# Nanobody substitutions against a STAS domain protein

The target is a STAS domain-containing protein from Pseudomonadota, and the binder is a nanobody.

Target sequence: MVYGFLNAFWRHSRQFRTPPGVRSSMATPPIQSVALPRIVDLDALDALREALLDALHAGPVEISAAAVERMSTNGLFMLLSAAETARRAGSELSIVKTSDAVRAAIARLGLAEAFAPLSRDR

Starting nanobody: EVQLVESGGGLVQPGGSLRLSCAASDYTFRSYVMGWYRQAPGKGREFVAAILSSGTAFYADSVKGRFTISRDNSKNTVYLQMNSLRAEDTAVYYCAALDPSGYGPDYWGQGTQVTVSS

Co-folded model of the target and the binder:
Amino acid sequence: MVYGFLNAFWRHSRQFRTPPGVRSSMATPPIQSVALPRIVDLDALDALREALLDALHAGPVEISAAAVERMSTNGLFMLLSAAETARRAGSELSIVKTSDAVRAAIARLGLAEAFAPLSRDR
Amino acid sequence: EVQLVESGGGLVQPGGSLRLSCAASDYTFRSYVMGWYRQAPGKGREFVAAILSSGTAFYADSVKGRFTISRDNSKNTVYLQMNSLRAEDTAVYYCAALDPSGYGPDYWGQGTQVTVSS
């Protein structure tokens, strides 16, 4: 069962807001880093979904895909879904590093334009 | 085996609308990511839109705001509503089914021609 980004019934409307206890109007939430595993297949998706949801709840998200050796179709669309969740919550999600495997998977599915706004390849 | 049959293509003037349909042969369609791709003469096949089993949709920037993908699982059919058509939308449109655990589109329809000309 996929929970969260890909099959979210209305649960995506949960607030991805500044954590309780933030007192300064000038404070920004800390950037959350998420590293993708080497194999992003169906077996990895539950753990990854949970990590992304936790990160999105805590602040803007930067994803490193540098370690990825295989990226499944569902994995790519989970990233796009997480980016849309961030946008609706008024936050940001970016991919700060990629791998040849991720770039090839994006190209194979024709998703270069969909991923371009997320890419911060530095 | 999943078979995909597109319909609804045709000739239309700029600014016009068309609705493409893609009927799938069995209920495994419901678990697949369904997509539309297009190929203009002399160009590679390019992504247009996809819809997940959850109903979440994604679009190429060139069609965002003009095209709407939807699915009706009771009919095993995916649709592409194309509004405000432009000459650059002229292409053969292919329905695709993508296994979520796979690494690329797994099944393709035969395509339906869309021609936008004045």
């Amino acid at each position: 069962m996929v929970y969260g980004f890909l099959n979210a019934f209305w649960r995506h409307s949960r607030q991805f807001r500044t954590p309780p206890g933030v007192r300064s109007s000038m404070a920004t939430p800390p950037i959350q880093s998420v590293a993708l595993p080497r194999i992003v297949d169906l077996d990895a998706l539950d753990a990854l979904r949970e990590a992304l949801l936790d990160a999105l709840h805590a602040g803007p998200v930067e994803i490193s895909a540098a370690a990825v050796e295989r990226m499944s179709t569902n994995g790519l669309f989970m990233l796009l879904s997480a980016a849309e969740t961030a946008r609706r919550a008024g936050s940001e999600l970016s991919i700060v590093k990629t791998s040849d495997a991720v770039r090839a998977a994006i190209a194979r599915l024709g998703l270069a334009e969909a991923f371009a706004p997320l890419s911060r390849d530095r | 085996e999943v078979q995909l049959v597109e319909s609804g293509g045709g000739l239309v003037q700029p600014g016009g609308s068309l609705r493409l349909s893609c009927a799938a042969s069995d209920y495994t369609f419901r678990s697949y990511v369904m997509g539309w791709y297009r190929q203009a003469p002399g160009k590679g096949r390019e992504f247009v839109a996809a819809i997940l089993s959850s109903g979440t949709a994604f679009y190429a920037d060139s069609v965002k705001g003009r095209f709407t993908i939807s699915r009706d699982n009771s009919k095993n059919t995916v649709y592409l509503q194309m509004n405000s058509l432009r000459a650059e939308d002229t292409a053969v449109y292919y329905c695709a089914a993508l296994d979520p655990s796979g690494y690329g589109p797994d099944y393709w329809g035969q395509g339906t021609q869309v021609t936008v000309s004045s």

The target's site combines hydrophobic helix residues, including L42, F77, L80 and L109, with a more polar stretch from R70 to N74 and charged residues such as R108. Initially, the nanobody's CDR1 and CDR2 loops meet target F77, its framework meets target L109, and CDR3 follows the polar stretch. Numbering is sequential along each chain.

All structures, and every gain or loss in binding, come from computation and have not been checked by experiment. Each round modifies the template, meaning the best design so far.

## Round 1: G102→D, G104→I

Q: What follows from replacing two CDR3 glycines with G102→D and G104→I?

A: The pair is predicted to be strongly deleterious. Binder G102 makes backbone hydrogen bonds with target T73, and G104 grazes target T73 and L109. The variant cannot be placed reliably, perhaps because the loop needs glycine's small size or flexibility.

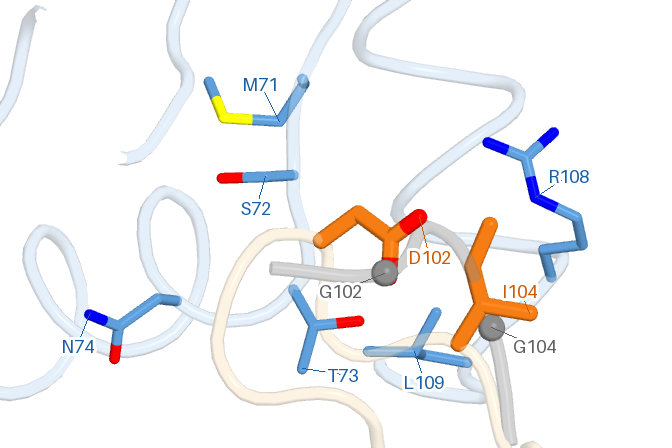
G102→D and G104→I overlaid on the template's pose near target T73 and L109, with old side chains gray, new ones orange and target residues blue. Each close-up shows one of several predicted models, with close polar atoms joined by dashes; a bond that most other predictions lack is treated as absent in the text.

## Round 2: F58→L, D99→N, Y103→Q

Q: How do F58→L in CDR2 and D99→N and Y103→Q in CDR3 fare?

A: They are predicted to be roughly neutral, so the template stays. Binder L58 keeps target F77 and L80 and adds S81, while N99 gains a backbone hydrogen bond to target T73. Binder Q103 engages target R108 more closely but gives up tyrosine's packing against target R70, M71 and S72. Gains and losses may cancel.

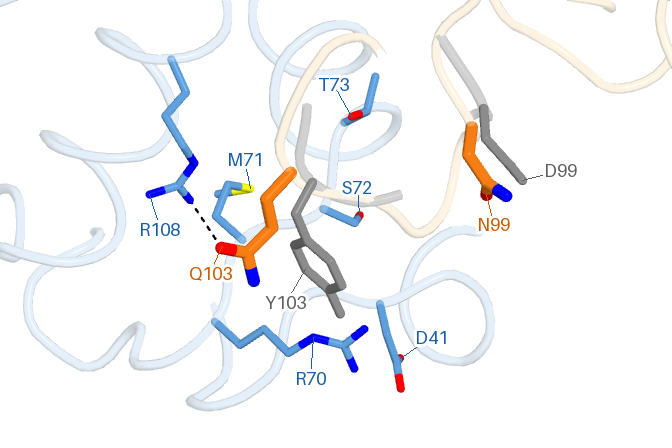
Y103→Q and D99→N with target R70, T73 and R108.

## Round 3: S54→D, T56→S, P100→V

Q: What do S54→D and T56→S in CDR2 do alongside P100→V in CDR3?

A: They are expected to enhance affinity greatly, and this variant becomes the template. Binder P100 rests against target N74 and pairs with its backbone. In a shifted pose, V100 retains both interactions, reaches target L42 and also pairs with the backbone of target T73. Valine has the amide hydrogen that proline lacks, which plausibly helps. Binder positions 54 and 56 go from no lasting contact to brushing the target's N-terminal segment, and their share cannot be separated.

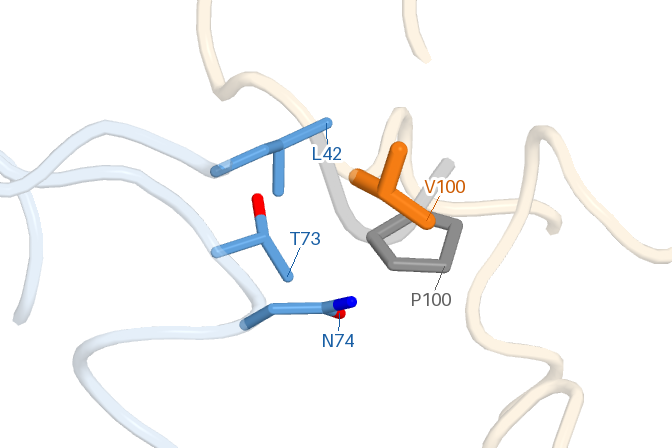
P100→V with target L42, T73 and N74.

## Round 4: S56→T, V100→R, S101→A

Q: What is the effect of S56→T in CDR2 with V100→R and S101→A in CDR3?

A: The variant is expected to be a much weaker binder. The pose moves, and binder R100 still lies against target L42 and N74 but loses valine's backbone pairing, a likely cost. Binder A101 gains contact with target L42, while position 56 remains peripheral.

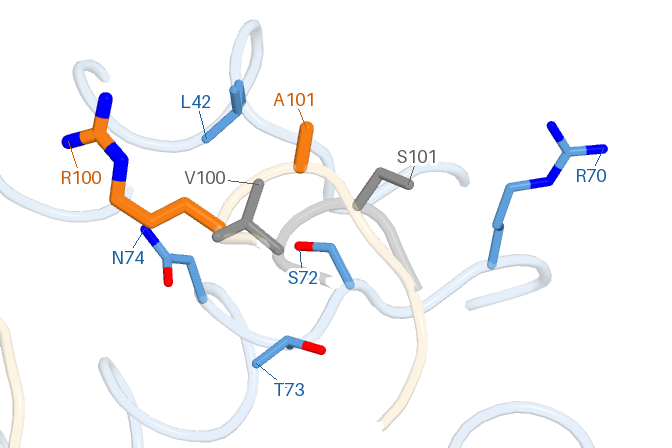
V100→R and S101→A beside target L42, T73 and N74.

## Round 5: L52→D, S56→Y, V100→T

Q: How do L52→D and S56→Y in CDR2, plus V100→T, compare with the template?

A: They underperform badly in silico. Binder D52 loses leucine's contact with target F77, an aromatic surface poorly suited to a charge. Binder T100, shaped like valine but polar, loses target L42 and the backbone bond to N74. These losses probably outweigh Y56's new packing against target L6.

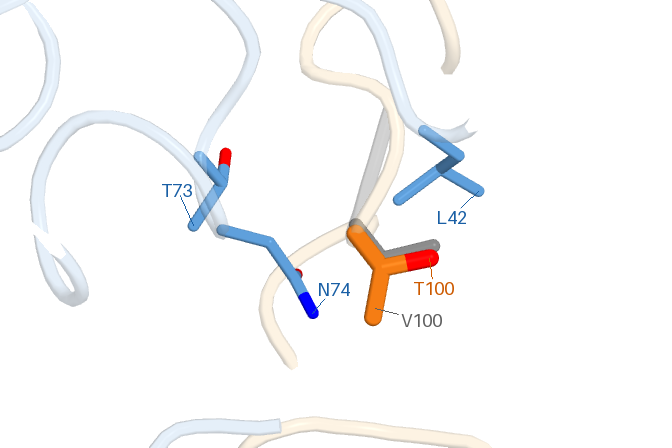
V100→T with target L42, T73 and N74.

## Round 6: L98→Q, Y103→D

Q: What happens when CDR3 takes L98→Q and Y103→D?

A: A large drop in affinity is predicted. In the template, L98 sits against target L109, and Y103 contacts and hydrogen-bonds to target R70. No dependable pose emerges for the variant, so the loss of hydrophobic packing is only a possible cause.

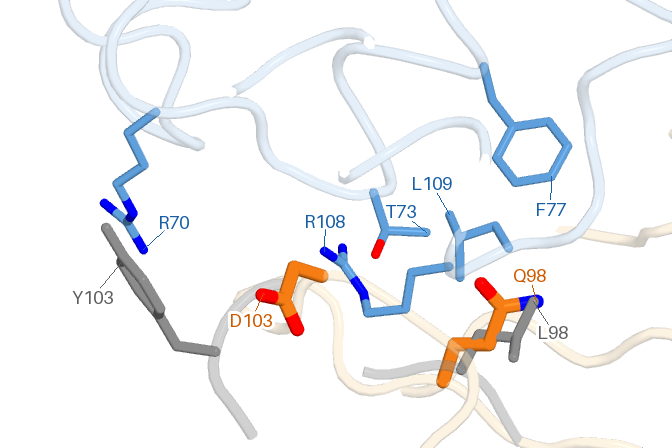
Y103→D and L98→Q overlaid on the template's pose near target R70 and L109.

## Round 7: S56→D, S101→R

Q: What comes of adding charges through S56→D in CDR2 and S101→R in CDR3?

A: The pair is predicted to be highly deleterious. Binder D56 and R101 meet target L6 and L42, respectively, where the serines make only glancing contacts. However, the pose shifts, and binder D99 and V100 lose their backbone hydrogen bonds to target T73. Those bonds may matter more than the new contacts, even though binder G102 now pairs with that threonine.

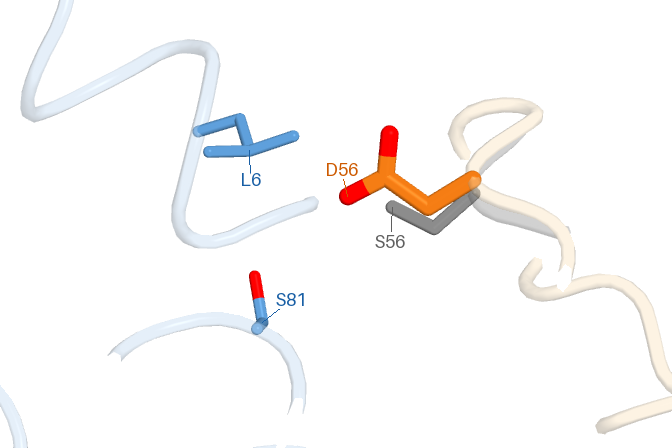
S56→D near target L6 and S81, with the template overlaid on the new pose.

## Round 8: V100→L, Y103→F

Q: How do the conservative CDR3 substitutions V100→L and Y103→F fare?

A: They are expected to reduce affinity. Binder L100 holds on to target L42 and T73 but loses N74. Binder F103 stays against target R70, yet lacks tyrosine's hydroxyl and loses the hydrogen bond. Either loss could be responsible.

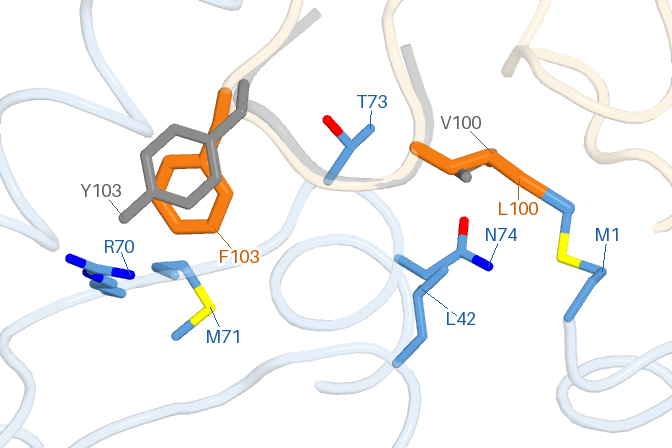
V100→L and Y103→F with target L42, R70 and N74.

## Round 9: L52→F, S56→T, G102→R

Q: What results from L52→F and S56→T in CDR2 with G102→R in CDR3?

A: A far weaker binder is predicted. Template L52 contacts target F77, whereas S56 and G102 only skim the target. The variant has no trustworthy pose; extra bulk at 52 or 102 may crowd the interface.

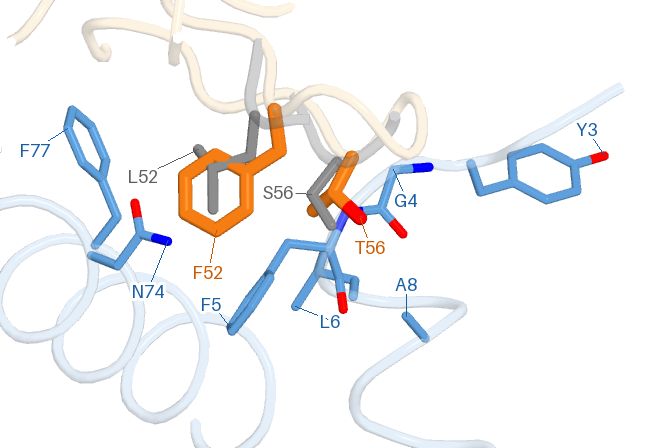
L52→F and S56→T overlaid on the template's pose near target L6 and F77.

## Round 10: V33→L, V100→F, Y103→V

Q: What does V33→L in CDR1 do together with V100→F and Y103→V?

A: The combination is expected to reduce affinity sharply. It alters the binder residues touching target T73 and F77 (V33), L42 and N74 (V100), and R70 (Y103). Larger side chains at 33 and 100 may not fit, but the modelled complex is too uncertain to tell.

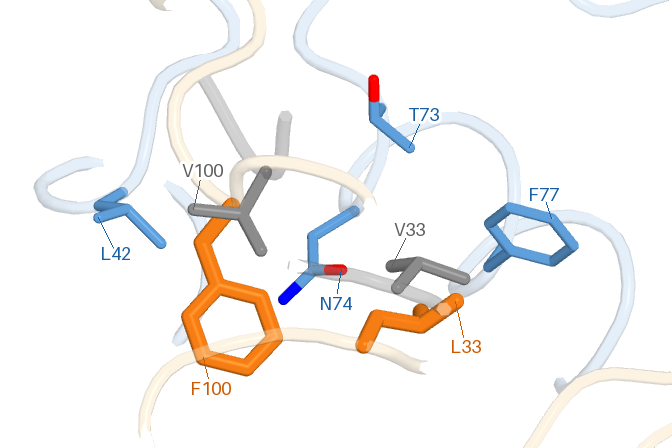
V100→F and V33→L with target L42, N74 and F77.

## Round 11: A57→L, L98→G, D106→S

Q: How does the design respond to A57→L in CDR2 with L98→G and D106→S in CDR3?

A: It underperforms by a wide margin in silico. Template A57 makes no stable contact, D106 brushes target R108 and L109, and L98 packs against target L109. Removing that leucine side chain is a plausible cause, though no reliable pose is available to support it.

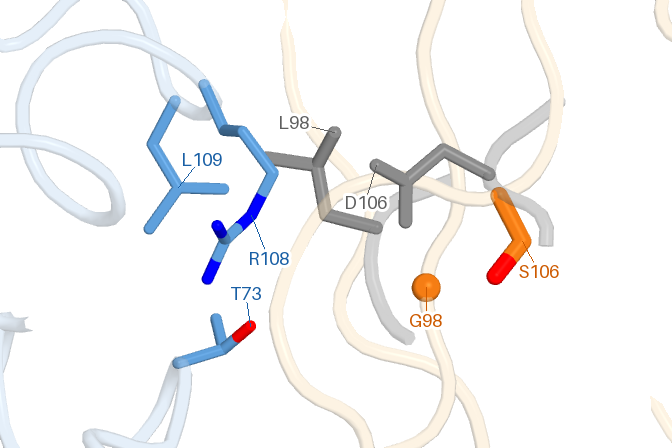
L98→G and D106→S near target R108 and L109.

## Round 12: L52→V, D54→I, G102→S

Q: What follows from L52→V and D54→I in CDR2 with G102→S in CDR3?

A: They are predicted to be strongly deleterious. Two light contacts become firmer: binder I54 lies against target G4 and F5, and S102 hydrogen-bonds to the backbone of target M71. The shorter V52, however, no longer reaches target F77. That gap, or the loss of aspartate or glycine, may dominate.

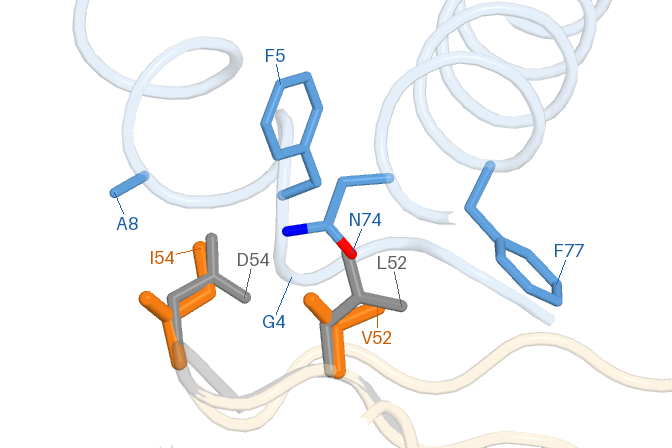
D54→I and L52→V with target G4, F5 and F77.

## Round 13: A50→M, A57→S

Q: What do A50→M and A57→S in CDR2 do?

A: They are expected to make a much weaker binder. Like alanine, binder M50 touches target F77, but the pose shifts and binder V33 and F47 lose that ring. Position 57 stays out of contact, suggesting that methionine's bulk displaces its neighbours.

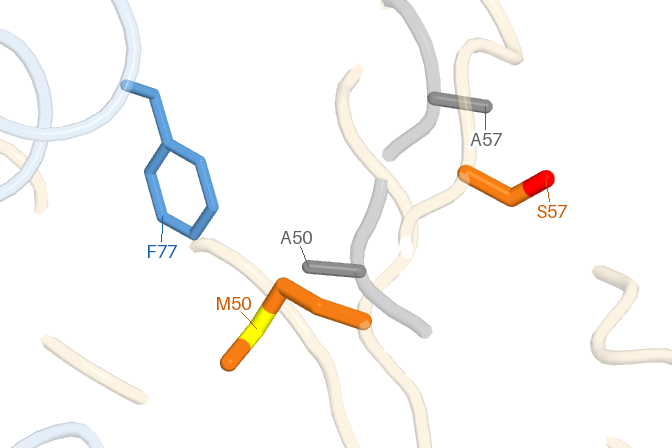
A50→M and A57→S with target F77.

## Round 14: V33→L, F58→A

Q: How does V33→L in CDR1 fare with F58→A in CDR2?

A: Predicted affinity falls steeply. Template V33 meets target T73 and F77, and F58 covers target F77, L80 and S81. The variant finds no convincing pose. Crowding at 33, lost coverage at 58, or both could explain this.

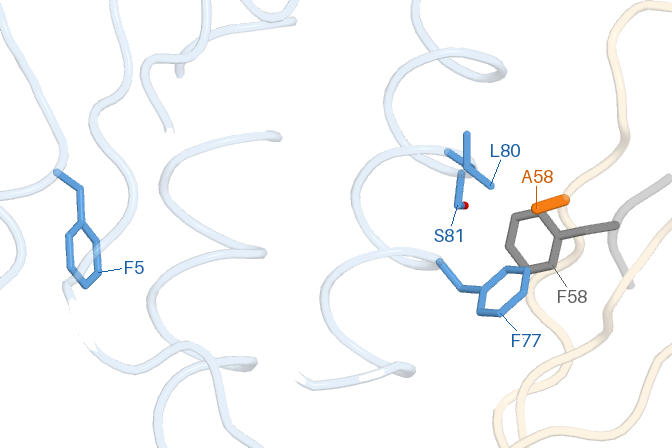
F58→A beside target F77, L80 and S81.

## Round 15: A50→G, D106→Q

Q: What is the effect of A50→G in CDR2 and D106→Q in CDR3?

A: The variant greatly underperforms the template in silico. Without alanine's methyl group, binder G50 loses target F77, while Q106 grazes target R108 and L109 much as aspartate does. The missing methyl may matter, as may the negative charge removed near that arginine.

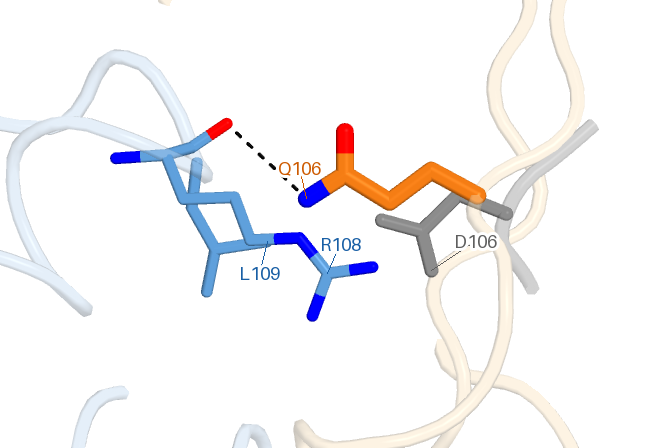
D106→Q near target R108 and L109.

## Round 16: F58→L, Y103→E

Q: What happens with F58→L in CDR2 and Y103→E in CDR3?

A: The pair is predicted to be beneficial and is carried into the template. Binder L58 preserves the contacts with target F77, L80 and S81, and E103 replaces tyrosine's hydrogen bond and packing with a salt bridge to target R70. Binder L98 also gains target F77, and S101 gains target L42. Charge pairing is a reasonable explanation, although neither substitution is tested alone. Aspartate at 103 carries the same charge in round 6, but it is shorter and comes with L98→Q.

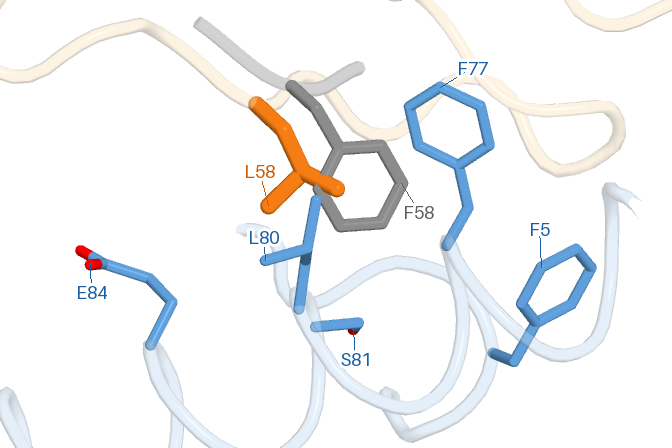
F58→L with target F77, L80 and S81.

## Round 17: S53→K, L98→I

Q: How do S53→K in CDR2 and L98→I in CDR3 compare with the template?

A: They are expected to reduce affinity greatly. Template S53 has no persistent contact, whereas L98 spans target F77 and L109. The variant cannot be positioned with confidence. Isoleucine's earlier branch may fit poorly, though the lysine could also contribute.

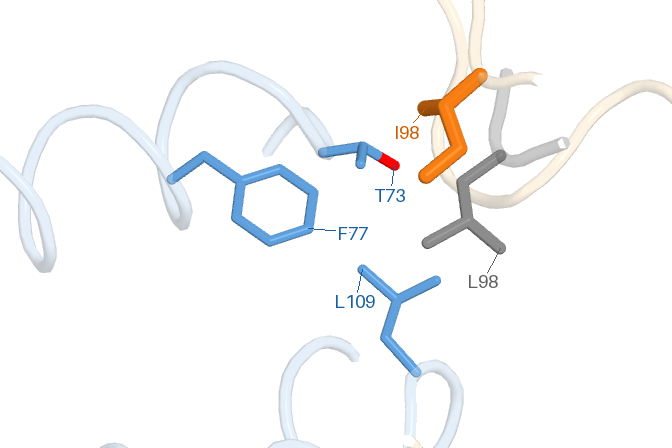
L98→I with target T73, F77 and L109.

## The resulting design

The best design comes from round 16 and carries S54→D, T56→S, F58→L, P100→V and Y103→E. Its interface is confidently modelled, and it is expected to be a far stronger binder than the starting nanobody.

Final sequence: EVQLVESGGGLVQPGGSLRLSCAASDYTFRSYVMGWYRQAPGKGREFVAAILSDGSALYADSVKGRFTISRDNSKNTVYLQMNSLRAEDTAVYYCAALDVSGEGPDYWGQGTQVTVSS

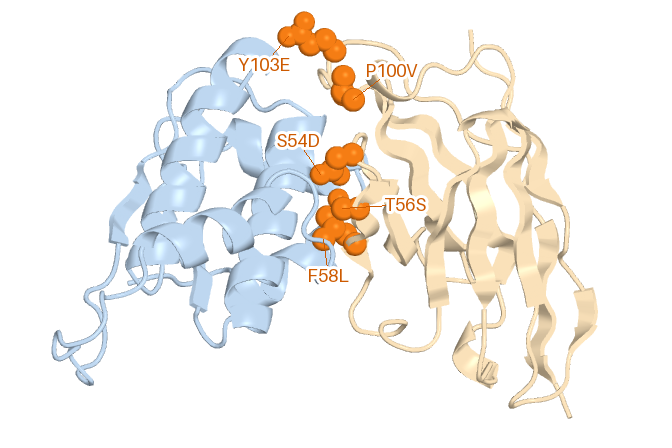
The whole final complex, with the target pale blue, the binder pale orange and side chains that differ from the start as orange spheres.

## What this target wants from a binder

The predictions favor a closely fitted hydrophobic cluster around target F77, formed by binder V33, F47, A50, L52, L58 and L98. Size appears important, with alanine suiting 50, leucine suiting 52 and 98, and leucine or phenylalanine serving at 58. Binder Y37 and L98 also cover target L109, and the tyrosine hydrogen-bonds to its backbone.

In CDR3, they favor valine at 100, which pairs with the backbone of target T73 and N74 while touching L42, and glycine at 102. Around this core, binder E103, D106 and K64 form salt bridges with target R70, R108 and E84, respectively, and binder D54 hydrogen-bonds to target N7.

Because the substitutions come in groups, advice on any single position is an inference. Still, the predictions argue against crowding or uncovering target F77, replacing binder L98 or G102, and gaining peripheral contacts at the expense of the backbone pairing at binder position 100.